Client: The target is a bacterial transcription regulator PadR N-terminal domain-containing protein: MTLALRGPFEATLLATVAALGDGASGLDVRRVIAERTGRSYAVGGIYTGLQRLETKGFVVARTDEPRAIRGGRTRRLFSITAIGVRALDDFRHRATLSWSLPSSLTPDPA

The starting nanobody, numbered sequentially rather than by an antibody scheme, is: EVQLVESGGGLVQPGGSLTLSCAASGFTFSRALMAWYRQAPGKKRELVAGIYSRGTTIYDDSVKGRFTISRDNAKNSVYLQMNSLRAEDTAVYYCARPDLGGPVGFGWVWGQGTLVTVSS

Predicted starting complex, target first:
Amino acid sequence: MTLALRGPFEATLLATVAALGDGASGLDVRRVIAERTGRSYAVGGIYTGLQRLETKGFVVARTDEPRAIRGGRTRRLFSITAIGVRALDDFRHRATLSWSLPSSLTPDPA
Amino acid sequence: EVQLVESGGGLVQPGGSLTLSCAASGFTFSRALMAWYRQAPGKKRELVAGIYSRGTTIYDDSVKGRFTISRDNAKNSVYLQMNSLRAEDTAVYYCARPDLGGPVGFGWVWGQGTLVTVSS
């Protein structure tokens, strides 16, 4: 059970990494979440959450070499793993069962 | 409207090969992560393989070395080449993409599925 998503925030992070494709930075993840939800999270919170996902094996990170980037800071790029996809699927399934018993009639409008 | 239409399923003997196809429409295919899932009787639908827009692939451990996912952005299609098939590969196979607009803030858009039966 330590290999499960803790809640909606971890699920949102992981779903966003999956949607961004191969090599998502924490800043990209933050930007997409803000665009889609209207909520802006602190950069540190995003990276802490991504690190927890990495510890659980749900994402892998690689260090991108800064080509023209100043400051010498390398960027960590995240990609979802097969285990991460399964964790996201499990979270969605559990959330659906918990909140959709007898009354799951219509989803929100897209 | 998003549509994913799988084809290529059938009956095949153990050790055989089969190629599944998925025709996609209604979204910007070339930017989407695409995946194949499968659902064996009595089991939940599970990831088989995924392919990112940049071509990077992921595979479930049970199919590594046997299955190859690929995409053709010009034809809005994704493929699954299945080799060395085993009885445990018997399932309905689904083409899928992630959807951040789902009822719980994420989900998958699925095709109708195509049946693969591996039988001696």
């Amino acid at each position: 059970m330590t290999l499960a998503l803790r809640g909606p925030f971890e699920a949102t992070l992981l779903a966003t990494v999956a949607a961004l494709g191969d090599g998502a930075s924490g800043l990209d993840v933050r930007r997409v979440i803000a665009e889609r939800t209207g909520r802006s999270y602190a950069v540190g919170g995003i990276y802490t959450g991504l690190q927890r996902l990495e510890t659980k094996g749900f994402v892998v990170a690689r260090t991108d070499e800064p080509r023209a980037i100043r400051g010498g800071r390398t960027r960590r790029l995240f990609s979802i793993t097969a285990i991460g996809v399964r964790a996201l699927d499990d979270f969605r399934h559990r959330a659906t069962l918990s909140w959709s018993l007898p009354s799951s009639l219509t989803p929100d409008p897209a | 409207e998003v549509q994913l239409v799988e084809s290529g399923g059938g009956l095949v003997q153990p050790g055989g090969s089969l190629t599944l196809s998925c025709a996609a429409s209604g979204f910007t295919f070339s930017r989407a992560l695409m995946a194949w899932y499968r659902q064996a009787p009595g089991k939940k639908r599970e990831l088989v393989a995924g392919i990112y827009s940049r071509g990077t692939t992921i595979y479930d451990d049970s199919v590594k070395g046997r299955f190859t996912i690929s995409r053709d952005n010009a034809k809005n299609s994704v493929y699954l080449q299945m080799n060395s098939l085993r009885a445990e590969d018997t399932a309905v196979y689904y083409c899928a993409r992630p959807d951040l607009g789902g009822p719980v803030g994420f989900g998958w858009v699925w095709g109708q599925g195509t049946l693969v039966t591996v039988s001696s």

Consultant: Every binding outcome here is computed from a predicted structure, and neither is measured.

Client: What happens with Thr56→Leu/Val104→His/Phe106→Tyr/Trp108→Arg in the binder?

Consultant: Thr56 hydrogen-bonds to target Asp22, and Val104 grazes target Arg92. Phe106 rests against target Ala15, Leu88 and Arg92, while Trp108 contacts target Val85 and hydrogen-bonds to Asp89. Predicted affinity decreases sharply, and no reliable pose emerges. Losing those hydrogen bonds may contribute, but no mutation can be singled out.

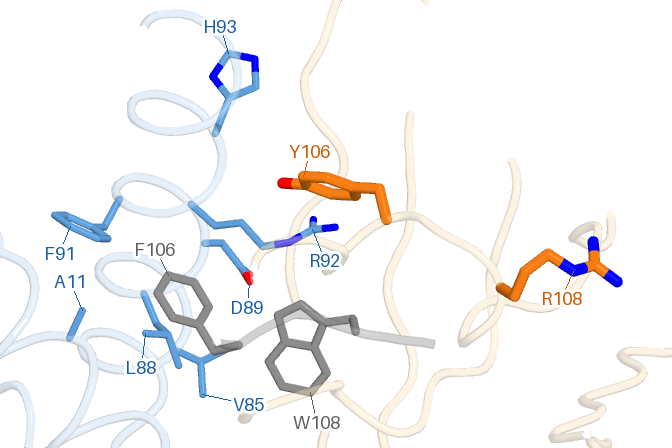
Phe106→Tyr/Trp108→Arg on the earlier pose, with old side chains gray, new ones orange and target residues, including Leu88, Asp89 and Arg92, blue. Only one of the repeated predictions is pictured each time, with dashes for its possible hydrogen bonds; a bond that most other predictions lack is treated as absent in the text.

Client: And Tyr52→Asn, in CDR2?

Consultant: Tyr52 lies against target Gly21, Asp22 and Ile80, hydrogen-bonding to the Ile80 backbone. The variant comes out behind in the prediction. Its placement is uncertain, and asparagine is probably too small and polar to cover this patch.

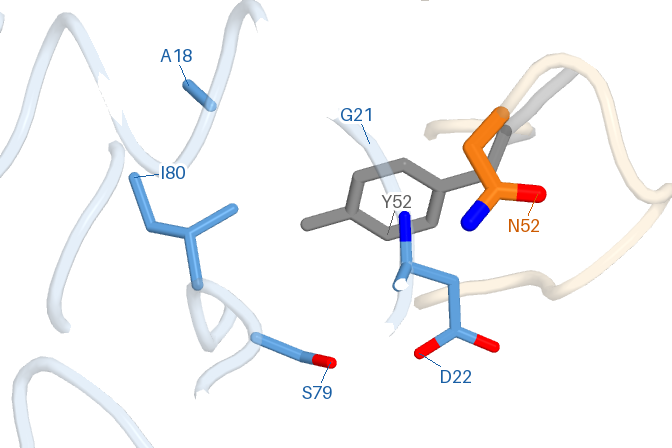
Tyr52→Asn on the earlier pose, beside target Gly21, Asp22 and Ile80.

Client: What about Val104→Glu, in CDR3?

Consultant: Valine only brushes target Arg92. Computed binding stays about level. Glutamate also just brushes it, forming no salt bridge despite the opposite charge.

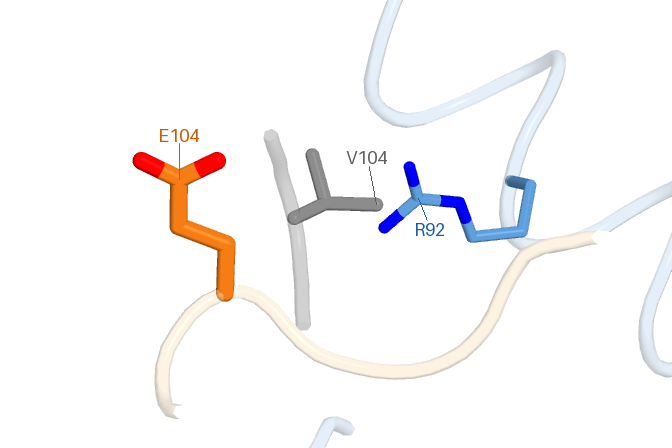
Val104→Glu beside target Arg92.

Client: How does Arg54→Thr fare?

Consultant: This CDR2 arginine sits near another positive charge, target Arg62. Predicted affinity hardly moves. Threonine removes that pairing and contacts target Asp22, but packing lost elsewhere may offset any benefit.

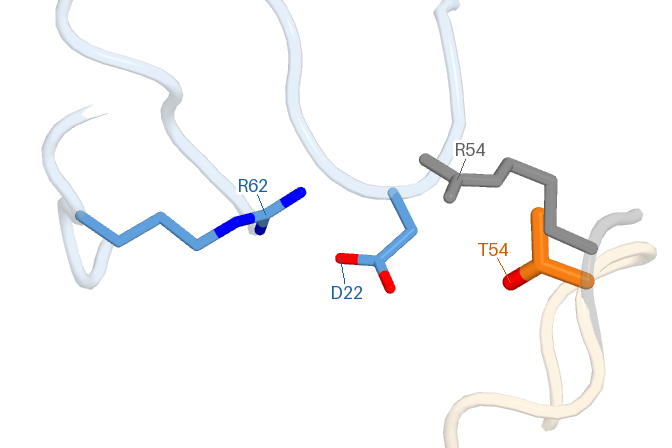
Arg54→Thr with target Asp22 and Arg62.

Client: What of Tyr52→Leu/Thr56→Arg/Leu100→Ile/Val104→Tyr?

Consultant: Tyr52 and Thr56 engage the patch around target Asp22, and Val104 skims target Arg92. Leu100, in CDR3, contacts target Ala15, Ala19 and Arg36. The prediction is roughly a tie. In a shifted pose, Leu52 meets target Ile80 and Thr81, Ile100 adds target Thr16, Tyr104 grazes target Pro102, and Arg56 has no stable partner. Hydrophobic replacements at 52 and 100 seem tolerable in this combination.

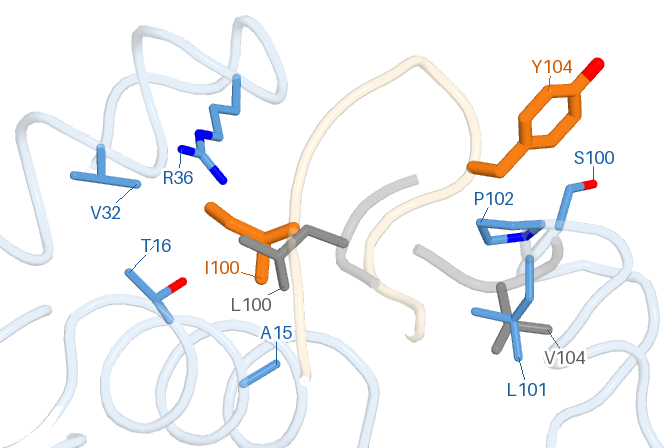
Leu100→Ile/Val104→Tyr with target Ala15, Thr16, Arg36 and Pro102.

Client: And Leu33→Phe, in CDR1?

Consultant: Leu33 leans on target Ala18. Computed binding is essentially unchanged. Phenylalanine reaches target Val85 instead, apparently trading one hydrophobic contact for another.

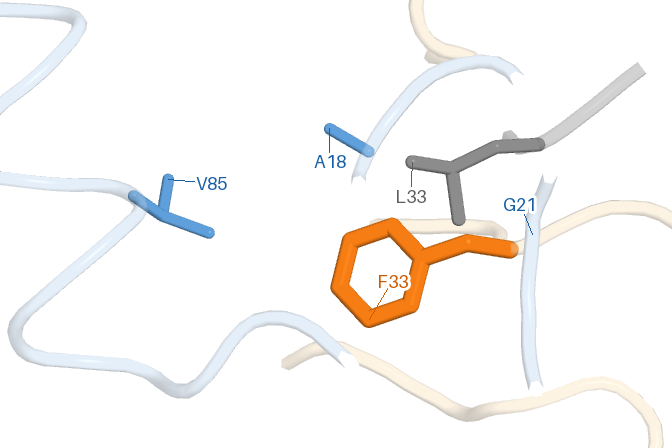
Leu33→Phe with target Ala18, Gly21 and Val85.

Client: What does Arg54→Asn do?

Consultant: It again replaces the arginine near target Arg62. Predicted affinity holds steady. Asparagine finds no lasting contact, and with two neutral replacements here, charge repulsion seems unimportant.

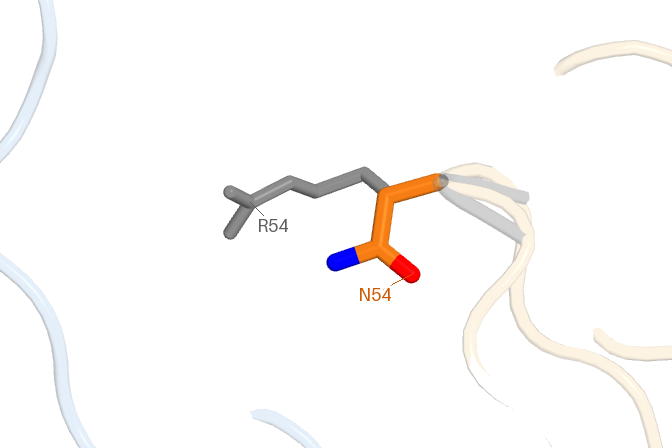
Arg54→Asn, with the old binder overlaid on the new pose.

Client: And the neighboring Gly55→Arg?

Consultant: Gly55 has no consistent target contact. The mutation is predicted to improve binding, so this variant replaces the starting design as the current lead. Arginine has no consistent partner either, and the contacts don't explain the gain.

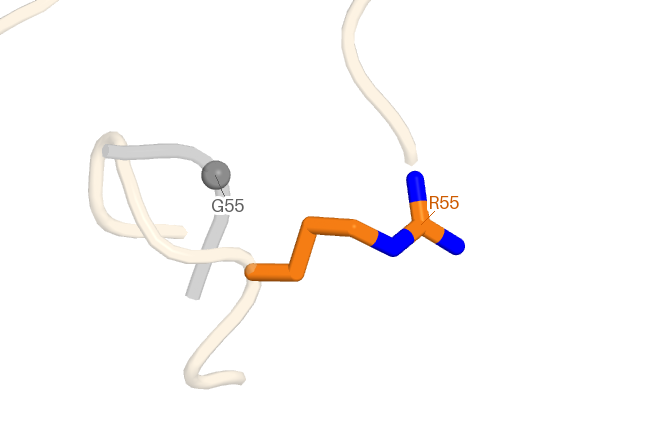
Gly55→Arg, with no target residue near enough to draw.

Client: What does Tyr52→Asn do in this background?

Consultant: The ring still covers target Gly21, Asp22 and Ile80. Computed binding goes down steeply, with no dependable pose. This again suggests that position 52 needs hydrophobic bulk.

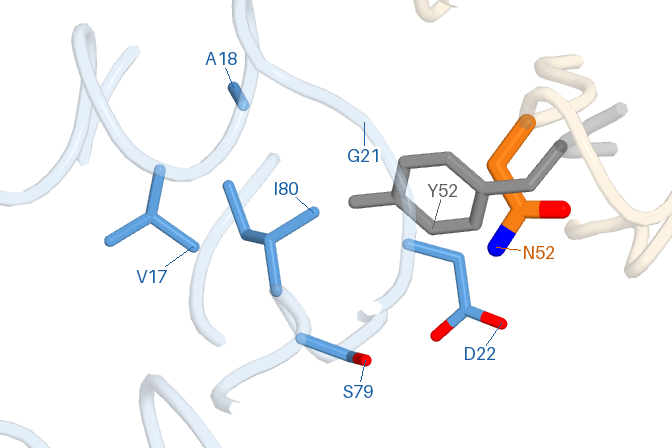
Tyr52→Asn with target Ala18, Gly21, Asp22 and Ile80.

Client: How about Pro98→Phe, in CDR3?

Consultant: Proline scarcely reaches target Ala18. Predicted affinity increases greatly, and the mutation joins Arg55 in the current lead. Phenylalanine nestles against target Ala15, Ala18, Ala19 and Leu88, while binder Phe106 gains contacts with target Phe91 and Arg92. The small helical alanines probably leave a nonpolar hollow that the ring fills and proline cannot.

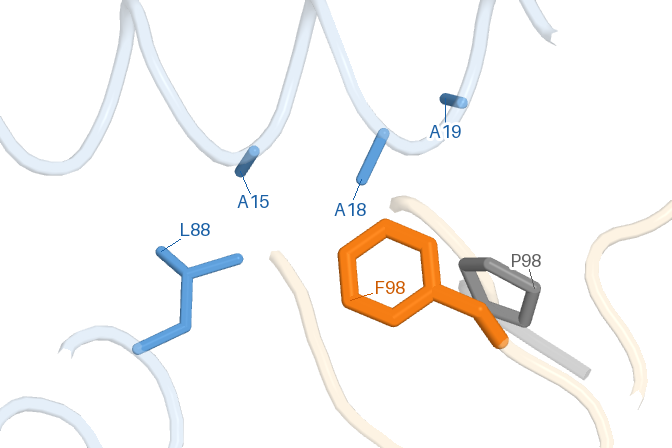
Pro98→Phe with target Ala15, Ala18, Ala19 and Leu88.

Client: What about Tyr52→Phe/Pro103→Ala/Phe106→Tyr/Gly107→Leu?

Consultant: Tyr52 now contacts target Ala18, Gly21 and Ile80, hydrogen-bonding to the Ala18 backbone. Phe106 meets target Ala15, Leu88, Phe91 and Arg92, while Pro103 and Gly107 skim target Trp99 and Arg92, respectively. The variant comes out ahead in the prediction, and all four mutations enter the current lead.

Tyr106 adds hydrogen bonds to the backbone of target Leu88 and Arg92, and Leu107 lies along that arginine. Phe52 covers target Gly21, Asp22 and Ile80, and Ala103 has no regular partner. Firmer attachment to the Arg92 helix is a plausible cause, though no mutation is isolated.

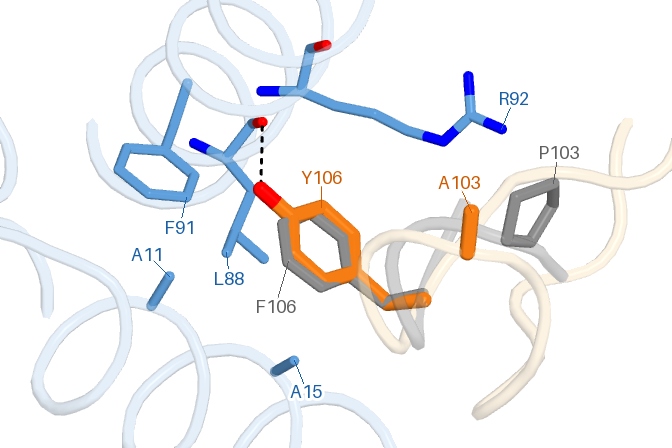
Phe106→Tyr/Pro103→Ala with target Ala15, Leu88, Phe91 and Arg92.

Client: And Val104→Phe?

Consultant: Val104 now sits against target Phe91, Arg92 and Ala95. Predicted binding is much the same. Phenylalanine touches the same residues, so extra bulk apparently adds little.

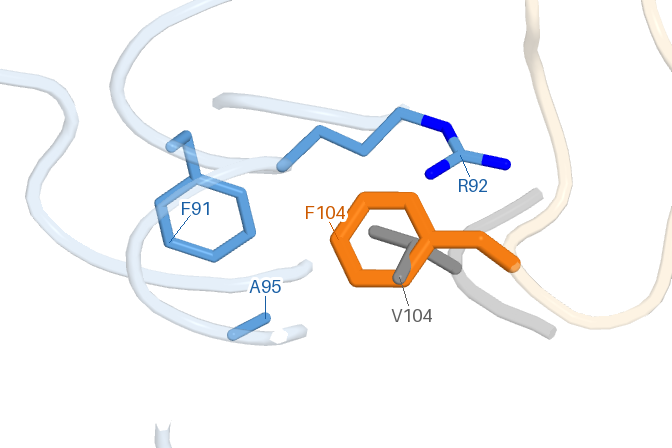
Val104→Phe with target Phe91, Arg92 and Ala95.

Client: How does Leu100→Tyr fare?

Consultant: Leu100 contacts target Ala15, Ala19 and Arg36, and its backbone hydrogen-bonds to that arginine. The mutation is predicted to impair binding severely. Tyrosine keeps those contacts, reaches target Val32 and hydrogen-bonds to target Thr16, but binder Leu33 and Val104 lose packing. The larger side chain may fit only by disturbing the rest of the interface.

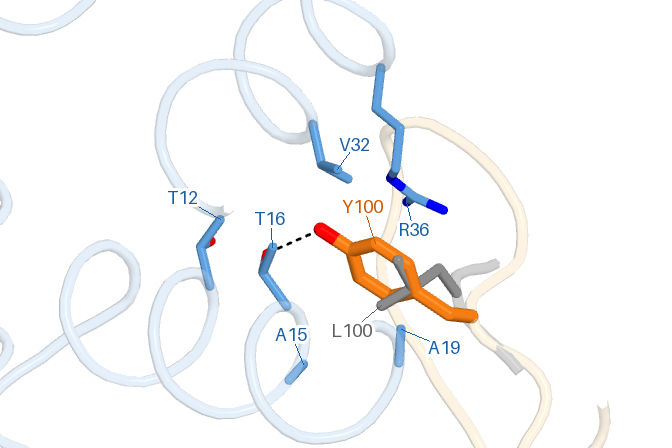
Leu100→Tyr with target Ala15, Thr16, Val32 and Arg36.

Client: What happens with Phe98→Tyr/Val104→Ile/Tyr106→Asn/Leu107→His?

Consultant: Phe98 occupies the target's alanine patch, and the other three all contact target Arg92. Computed binding goes down markedly. Tyr98 hydrogen-bonds to the backbone of target Ala15 but loses Leu88. Asn106 keeps only target Leu88, while Ile104 and His107 make glancing contacts. Thinner packing across CDR3 is the likely cause.

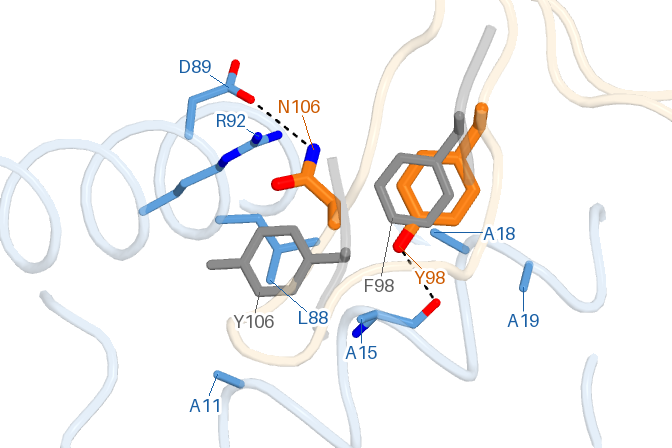
Phe98→Tyr/Tyr106→Asn with target Ala15, Ala18, Leu88 and Arg92.

Client: And Tyr59→Trp/Phe98→Asn/Val104→Phe/Tyr106→Arg?

Consultant: Tyr59, in CDR2, grazes target Ala82. Phe98 and Tyr106 both bridge target Ala15 and Leu88, and Val104 meets target Phe91, Arg92 and Ala95. This variant comes out far behind in the prediction. The pose moves: Asn98 only skims the alanines, Arg106 has no stable contact, and Phe104 relocates to target Thr12, while Trp59 still grazes target Ala82. Removing both bridging rings probably dismantles the hydrophobic center.

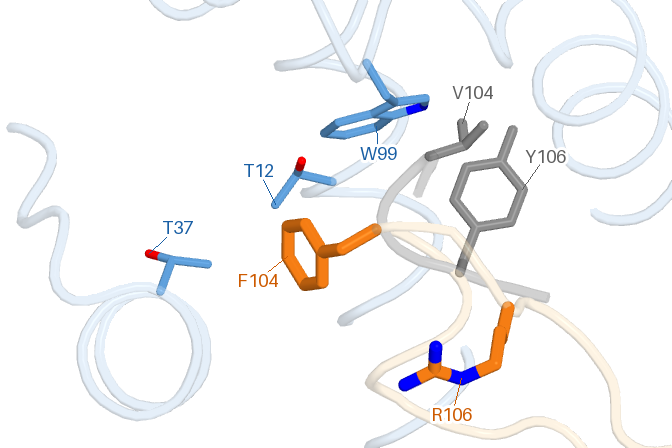
Tyr106→Arg/Val104→Phe with target Thr12, Thr37 and Trp99, the old binder overlaid on the new pose.

Client: What about Ile58→Met, in CDR2?

Consultant: Ile58 rests on target Thr81 and Ala82. Predicted affinity stays about where it is. Methionine also reaches target Ile80 and Val85, perhaps offset by binder Val104 losing target Phe91.

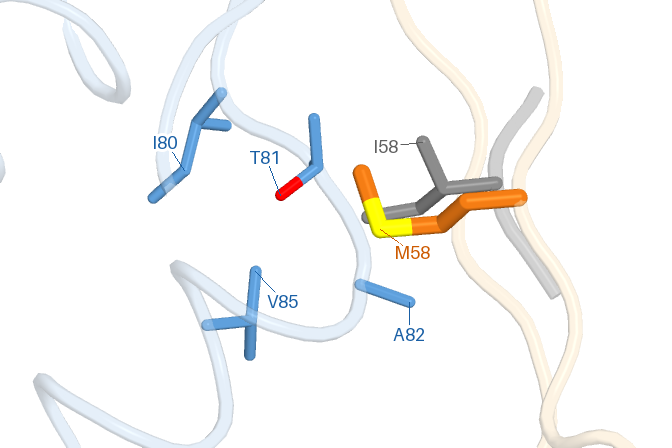
Ile58→Met with target Ile80, Thr81, Ala82 and Val85.

Client: And Phe52→Asn/Val104→Phe/Tyr106→Phe/Leu107→Gly?

Consultant: Phe52 covers target Gly21, Asp22 and Ile80, and the others hold the helix around target Arg92. Predicted affinity decreases greatly. Asn52 keeps only target Gly21, and binder Thr56 loses target Asp22. Phe104 misses target Phe91, Phe106 lacks tyrosine's hydrogen bonds to the target backbone, and Gly107 hardly reaches target Arg92. Asn52 is a suspect given its earlier results, but the others may contribute.

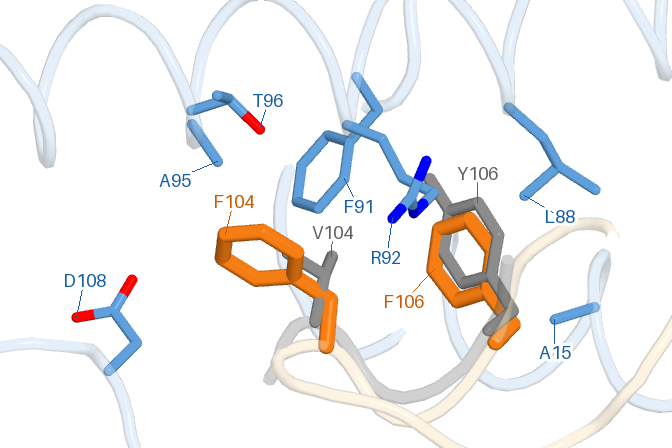
Tyr106→Phe/Val104→Phe with target Leu88, Phe91, Arg92 and Ala95.

Client: Which design is best overall?

Consultant: The current lead, carrying Tyr52→Phe/Gly55→Arg/Pro98→Phe/Pro103→Ala/Phe106→Tyr/Gly107→Leu, comes out far ahead of the start in the prediction, with a confidently modelled interface. Its sequence is: EVQLVESGGGLVQPGGSLTLSCAASGFTFSRALMAWYRQAPGKKRELVAGIFSRRTTIYDDSVKGRFTISRDNAKNSVYLQMNSLRAEDTAVYYCARFDLGGAVGYLWVWGQGTLVTVSS

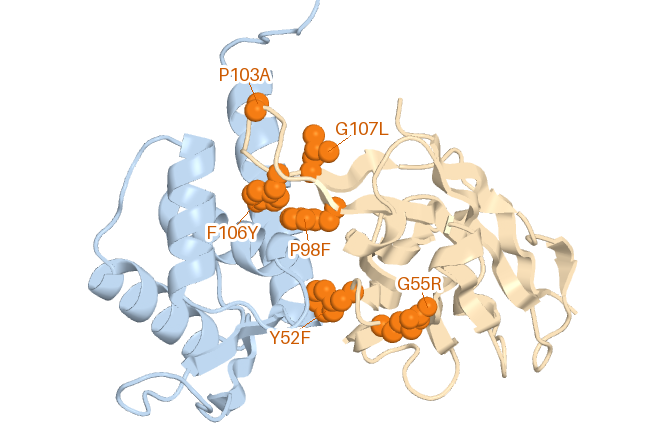
The final complex, with the target pale blue, the binder pale orange and side chains that differ from the start as orange spheres.

Client: What does this target want from a binder?

Consultant: The predictions favor hydrophobic CDR3 side chains spanning the target helices that carry Ala15 and Leu88. Binder Phe98 has the clearest individual support. Around it they favor an aliphatic residue at 100 and, as part of a combined change, Tyr106 and Leu107 against target Arg92. In CDR2 they favor a sizable hydrophobic residue at 52 and, for unclear reasons, arginine at 55.

The best design also keeps hydrogen bonds from Thr56 to target Asp22 and from Tyr37 and Trp108 to target Asp89, plus salt bridges from Lys44 to target Asp90 and Asp60 to target Arg86, though none of these residues is mutated alone. Binder positions 33, 54, 58 and 104 tolerate the single mutations tried without gaining. The predictions disfavor asparagine at 52, tyrosine at 100, and combinations that swap the rings at 98 or 106 for asparagine or arginine.